# Reshaping a minibinder against Tripartite motif-containing protein 2

The starting design is a 63-residue minibinder that lays its first strand alongside a strand of Tripartite motif-containing protein 2 from Pinctada imbricata.

Target sequence: MLVALCSDFTKKITSESYGEIYNINNKGGIIKKYINTEGDKDKLFVNPCRIAQNINLDLCVVDWVDKEFRSRLVVVSVTSKRRFTYTGQPALKKKFSSDDVICDQHGRILLTDDYNNAVHLLSEDGHFLQYLLTEQSTLRRPRCLGLHGDTLWVGCDKSVVRVYKYKDVEN

Starting design: MNTITLGYRRGEPVLRPRLDLPLTEEQRREIDSYYERVRRGEGPPREILEELVQFVAEIARSQ

The backbone of binder Asn2, Ile4 and Leu6 hydrogen-bonds to that of target Leu2, Ala4 and Cys6. From the binder's second strand, Arg16 and Arg18 reach target Asp99 and Asp100, while its second helix covers target Met1, Val3, Leu5, Ile24 and Asn26.

All structures and effects here come from computational assessment of the interface, not from experiment. Each candidate makes one or more swaps in the template, the best design so far.

## L6S, Q54T and A57W

With L6S, Q54T and A57W, predicted binding is much weaker. Binder Leu6 normally rests on target Leu5, and binder Ala57 on target Asn26, but this candidate has no reliable placement. Lost hydrophobic packing or crowding by tryptophan could be responsible.

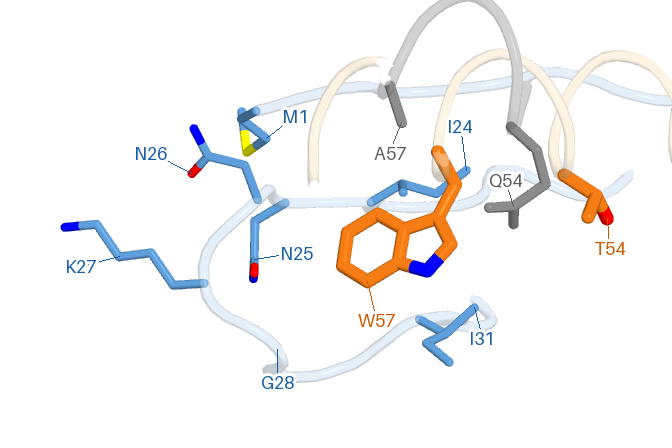
A57W and Q54T near target Asn26, Lys27 and Gly28, with old side chains in gray, new ones in orange and target residues in blue. Only one of the repeated predictions is pictured each time, with dashes for its possible hydrogen bonds; only those that persist from model to model count as bonds in the text.

## A60E

A60E alone makes predicted binding much stronger and gives a new template. The alanine has no consistent partner, whereas the longer glutamate grazes target Met1, Asn25 and Asn26. Elsewhere, binder Thr5 gains packing on target Arg50, and binder Tyr8 a backbone hydrogen bond to target Asn47. The glutamate's own contacts are so light that the benefit may lie in how the whole binder settles.

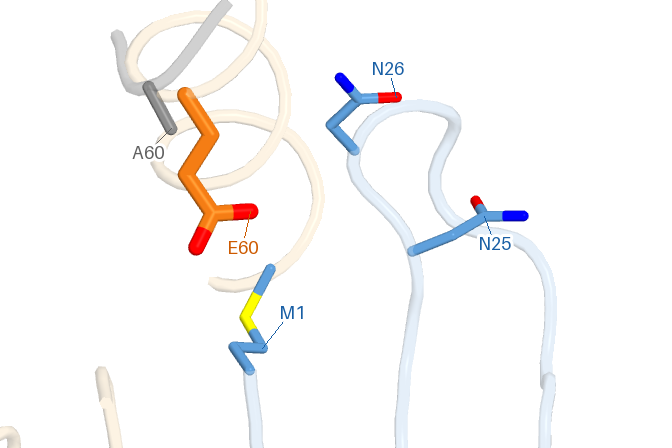
A60E beside target Met1, Asn25 and Asn26.

## N2G, L6I and R46K

Predicted binding is much weaker with N2G, L6I and R46K, and no dependable complex emerges. In the template, binder Asn2 and Leu6 pair with the target strand, and binder Leu6 and Arg46 lean on target Leu5. Flexible glycine or beta-branched isoleucine might unsettle that arrangement, though the lysine cannot be excluded.

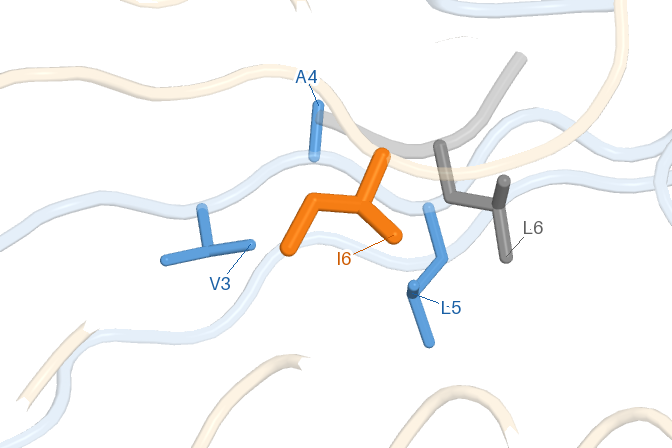
L6I beside target Val3, Ala4 and Leu5.

## G7S, R10Y and A57V

G7S, R10Y and A57V leave predicted binding about the same, so the template stays. The serine picks up target Cys49, the tyrosine keeps the arginine's contact with target Phe69, and the valine extends to target Lys27 and Gly28. Binder Val53 and Arg61 lose packing, however, which may offset these additions.

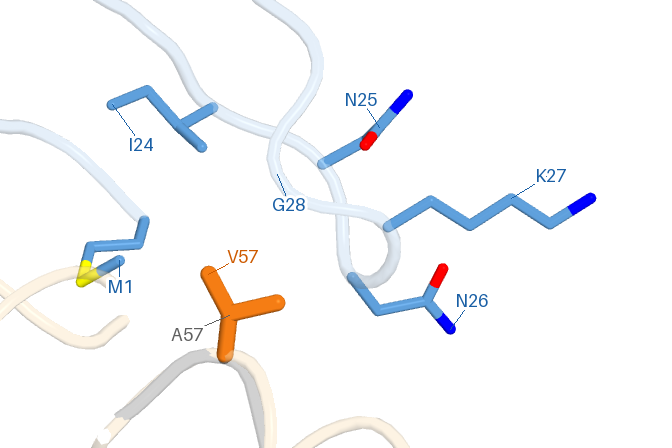
A57V with target Asn26, Lys27 and Gly28.

## P17V

P17V weakens predicted binding. Proline and valine both only skim target Arg50, but neighboring binder Arg16 loses its backbone hydrogen bond to that residue. A change in the second strand's shape is plausible, though the side-chain contacts offer no explanation.

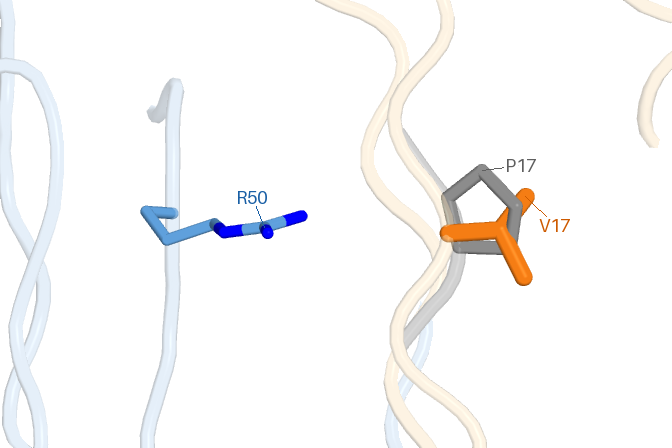
P17V next to target Arg50.

## E12R, E30R and A57V

Predicted binding is essentially unchanged by E12R, E30R and A57V, and none is kept. Binder positions 12 and 30 have no lasting target contact with either charge. Valine again reaches target Lys27 and Gly28, while binder Val53 and Arg61 lose packing on target Ile24 and Asn26, suggesting that it merely redistributes the helix's contacts.

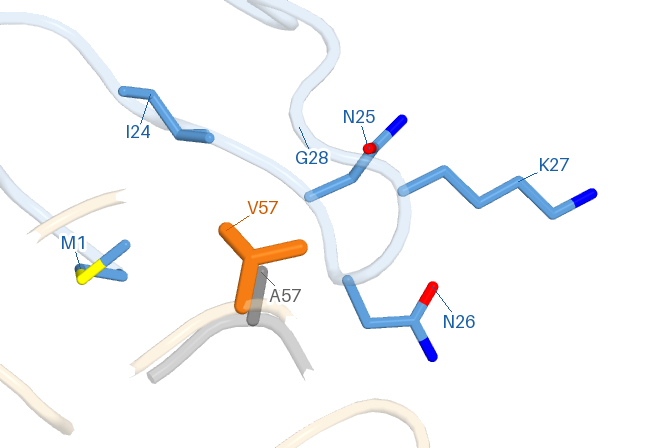
A57V and the target stretch from Ile24 to Gly28.

## I4W, R16Q, R18F and L49F

Combining I4W, R16Q, R18F and L49F gives much weaker predicted binding, and the binder shifts. Replacing the arginines removes a salt bridge to target Asp100 and hydrogen bonds to the backbone of target Cys49, Asp99 and Val101. Binder Trp4 finds target Val3, but binder Phe49 abandons the leucine's seat on target Val3 and Leu5. Both polar and hydrophobic losses probably matter.

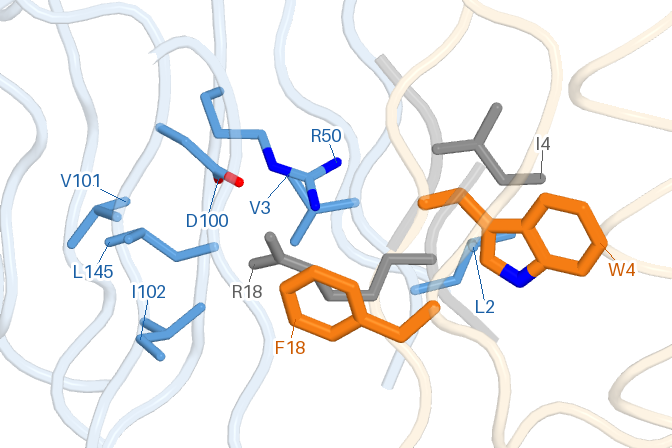
I4W and R18F with target Val3, Arg50, Asp100 and Val101.

## T3W

On its own, T3W makes predicted binding much weaker. Binder Thr3 fits against target Leu2 and Ile51, whereas the candidate cannot be placed with confidence. The likely reading is that an indole ring has no room here while the strands stay paired.

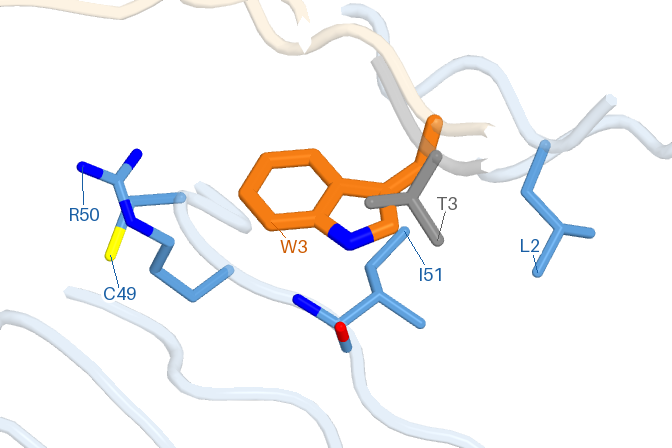
T3W beside target Leu2 and Ile51.

## M1F, Y8F, R16N and R46M

The candidate carrying M1F, Y8F, R16N and R46M is predicted to bind much more weakly. The new hydrophobic side chains all find partners, with binder Phe8 and Met46 both on target Phe9. Binder Asn16 hydrogen-bonds to target Arg50 but loses the arginine's bonds to the backbone of target Cys49 and Asp99, and binder Thr3 and Thr5 shed packing. The shorter reach at position 16 is one possible cause.

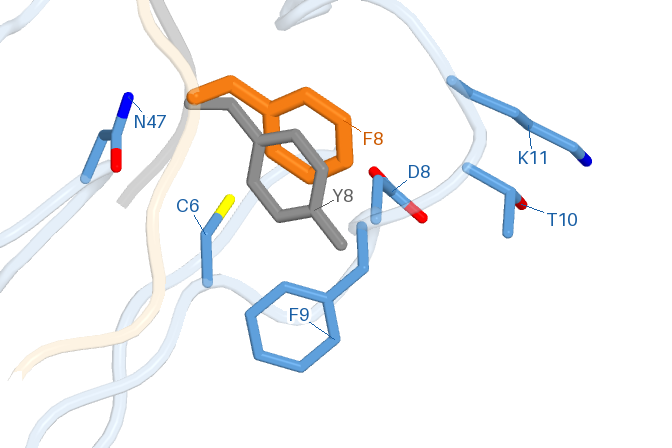
Y8F among target Asp8, Phe9, Thr10 and Asn47.

## Y8N, R10Y, P44D and Q54R

Predicted binding becomes stronger with Y8N, R10Y, P44D and Q54R, and all four enter the template. Where binder Tyr8 lay against target Cys6 and Lys11, asparagine hydrogen-bonds to the backbone of target Asp8 and Lys11. Binder Tyr10 stays on target Phe69, while binder Asp44 and Arg54 have no regular partners. A small amide suits exposed loop backbone, making Y8N the likeliest contributor, although it is not tested alone.

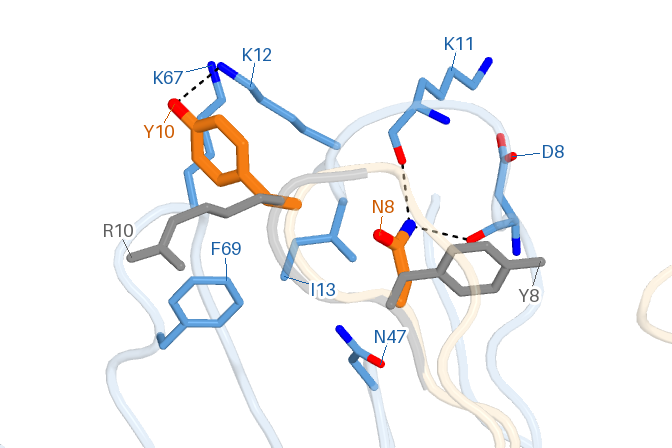
Y8N and R10Y with target Asp8, Lys11, Ile13 and Phe69.

## N8V, L49F, V53Y and A57Q

N8V, L49F, V53Y and A57Q together leave predicted binding much weaker. Valine cannot make the asparagine's side-chain hydrogen bonds to target Asp8 and Lys11. Binder Phe49 and Tyr53 still cover the same patch, and binder Gln57 bonds to the backbone of target Asn25. The missing loop bonds may be the cost, as may the bulkier helix face.

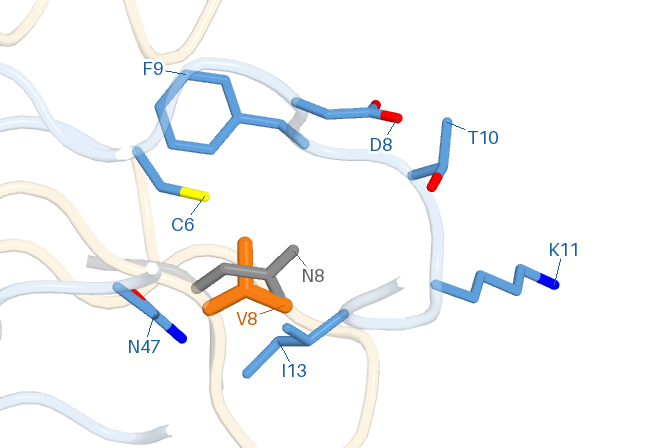
N8V near target Asp8, Phe9, Lys11 and Asn47.

## N2V, T3V, P17E and R18S

Much weaker predicted binding follows N2V, T3V, P17E and R18S. Serine loses the arginine's salt bridge to target Asp100 and its hydrogen bond to target Val101. Binder position 2 also switches backbone partner from target Leu2 to Val3, so disturbed strand pairing may add to the loss of a charged anchor.

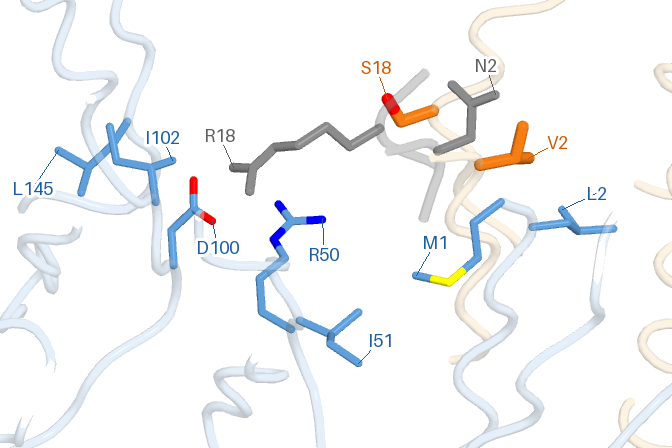
R18S and N2V with target Leu2, Arg50 and Asp100.

## R16H, A57K and R61T

With R16H, A57K and R61T, the model predicts much weaker binding. Histidine stays against target Arg50 but no longer bonds to the backbone of target Cys49 and Asp99, and threonine gives up a hydrogen bond to target Asn26. The lysine's new contacts with target Met1, Ile24 and Asn25 apparently do not make up for two lost arginines.

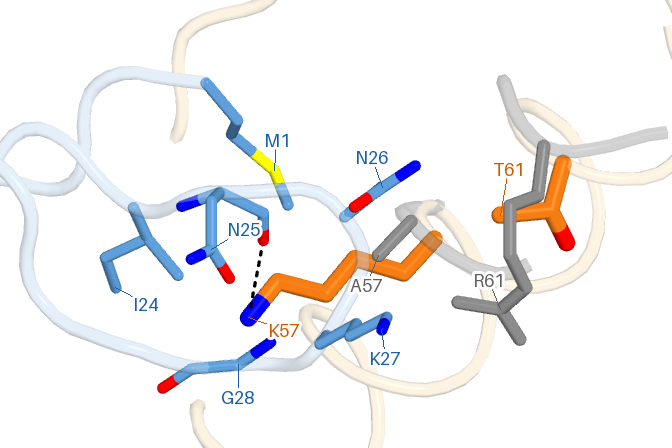
A57K and R61T around target Ile24, Asn25 and Asn26.

## L6N, L49F and R61E

L6N, L49F and R61E weaken predicted binding greatly. Binder Asn6 touches target Cys6 but lacks the leucine's backbone pairing and its packing on target Leu5 and Phe9. Binder Phe49 and Glu61 make only glancing contacts, and binder Asn8 loses hydrogen bonds. A polar residue in this hydrophobic spot may loosen the strand, though the swaps cannot be separated.

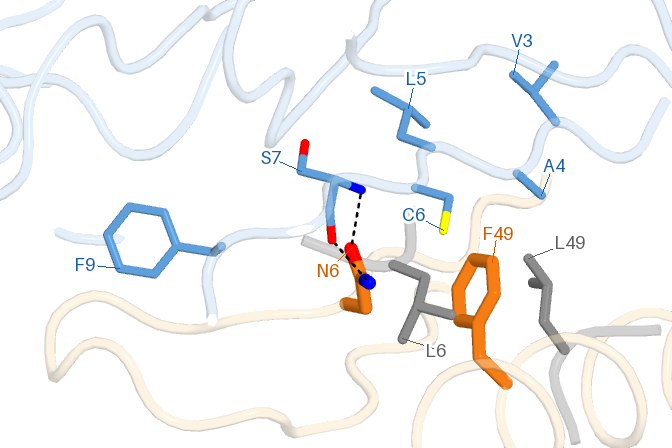
L6N and L49F by target Leu5, Cys6 and Phe9.

## Y10E, P17A and E42L

Y10E, P17A and E42L strengthen predicted binding, and this candidate becomes the template. Binder position 10 leaves target Phe69 and brushes target Lys12, where a negative charge may help. Binder Ala17 remains marginal, Leu42 has no settled contact, and Pro45 gains packing on target Phe9. The contacts do not clearly explain the gain. Binder Arg16 loses its backbone bond to target Arg50 here too, so that loss alone is a poor explanation for P17V.

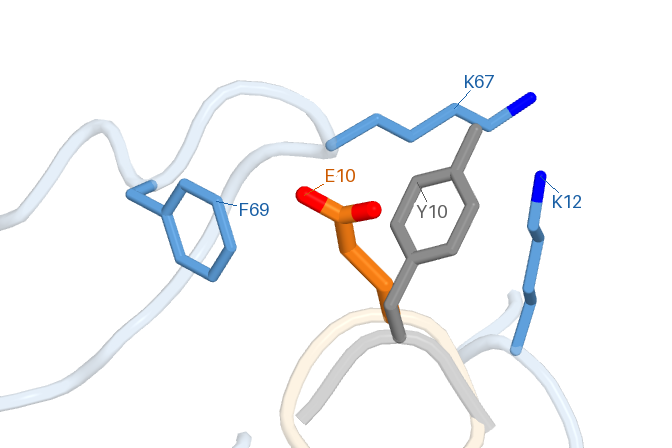
Y10E with target Lys12, Lys67 and Phe69.

## L6K

Predicted binding is much weaker after the single swap L6K, with no trustworthy bound arrangement. The leucine lies against target Leu5 and Phe9 while its backbone pairs with target Ala4 and Cys6. Lysine would bring a charge into that hydrophobic contact, probably disrupting the pairing as well.

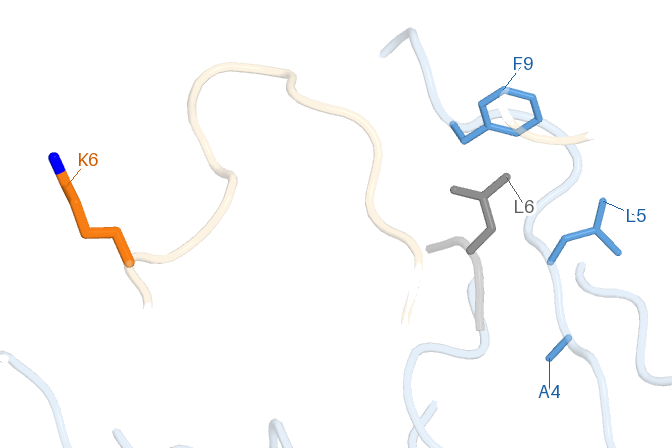
L6K, laid onto the template's pose, with target Ala4, Leu5 and Phe9.

## T3S, T5L, E10H and R46K

T3S, T5L, E10H and R46K give weaker predicted binding and are not kept. Serine holds target Ile51 but loses target Leu2. Leucine adds packing on target Pro48, yet has no hydroxyl to bond to the backbone of target Cys49. Histidine returns to target Phe69, and lysine stays peripheral. Losing the two threonines plausibly outweighs the added contacts.

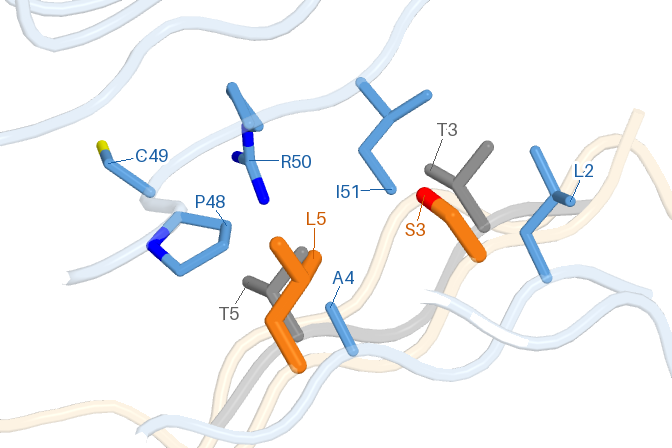
T5L and T3S with target Leu2, Pro48, Cys49 and Ile51.

## The final design: Y8N, R10E, P17A, E42L, P44D, Q54R and A60E

The best design is the template established by Y10E, P17A and E42L. Its predicted binding is much stronger than that of the starting design, and its interface is modelled with confidence.

Final sequence: MNTITLGNREGEPVLRARLDLPLTEEQRREIDSYYERVRRGLGDPREILEELVRFVAEIERSQ

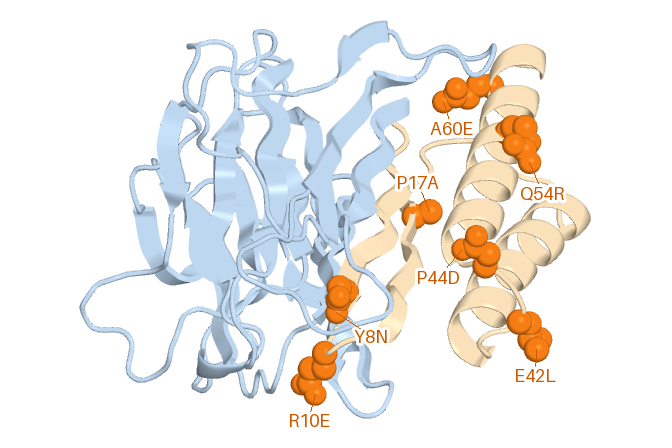
The whole final complex, with the target in pale blue, the binder in pale orange and side chains that differ from the start as orange spheres.

## What this target wants from a binder

The predictions favor an intact strand pairing through binder positions 2, 4 and 6. Single swaps give the clearest guidance: keep position 3 compact, as threonine is, and position 6 hydrophobic. Every candidate replacing binder Leu6 is predicted to bind much more weakly, even one with isoleucine. Grouped swaps suggest that binder Thr5 and Asn8 are valuable as small polar side chains that hydrogen-bond to target backbone.

On the second strand, the predictions favor arginine at binder positions 16 and 18, long enough to reach the backbone of target Asp99 and the carboxylate of target Asp100 despite the like charge of target Arg50. These arginines are only ever replaced alongside other swaps, so their individual worth remains an inference.

On the helix, the favored pattern is binder Leu49 and Val53 over the hydrophobic patch around target Val3, a small residue at position 57, binder Glu60 beside target Met1, and binder Arg61 at target Asn26. The computed results argue against tryptophan at binder position 3, lysine at 6 and valine at 17 and, less directly, against aromatic bulk on the helix face or trading hydrogen bonds to the target backbone for extra packing.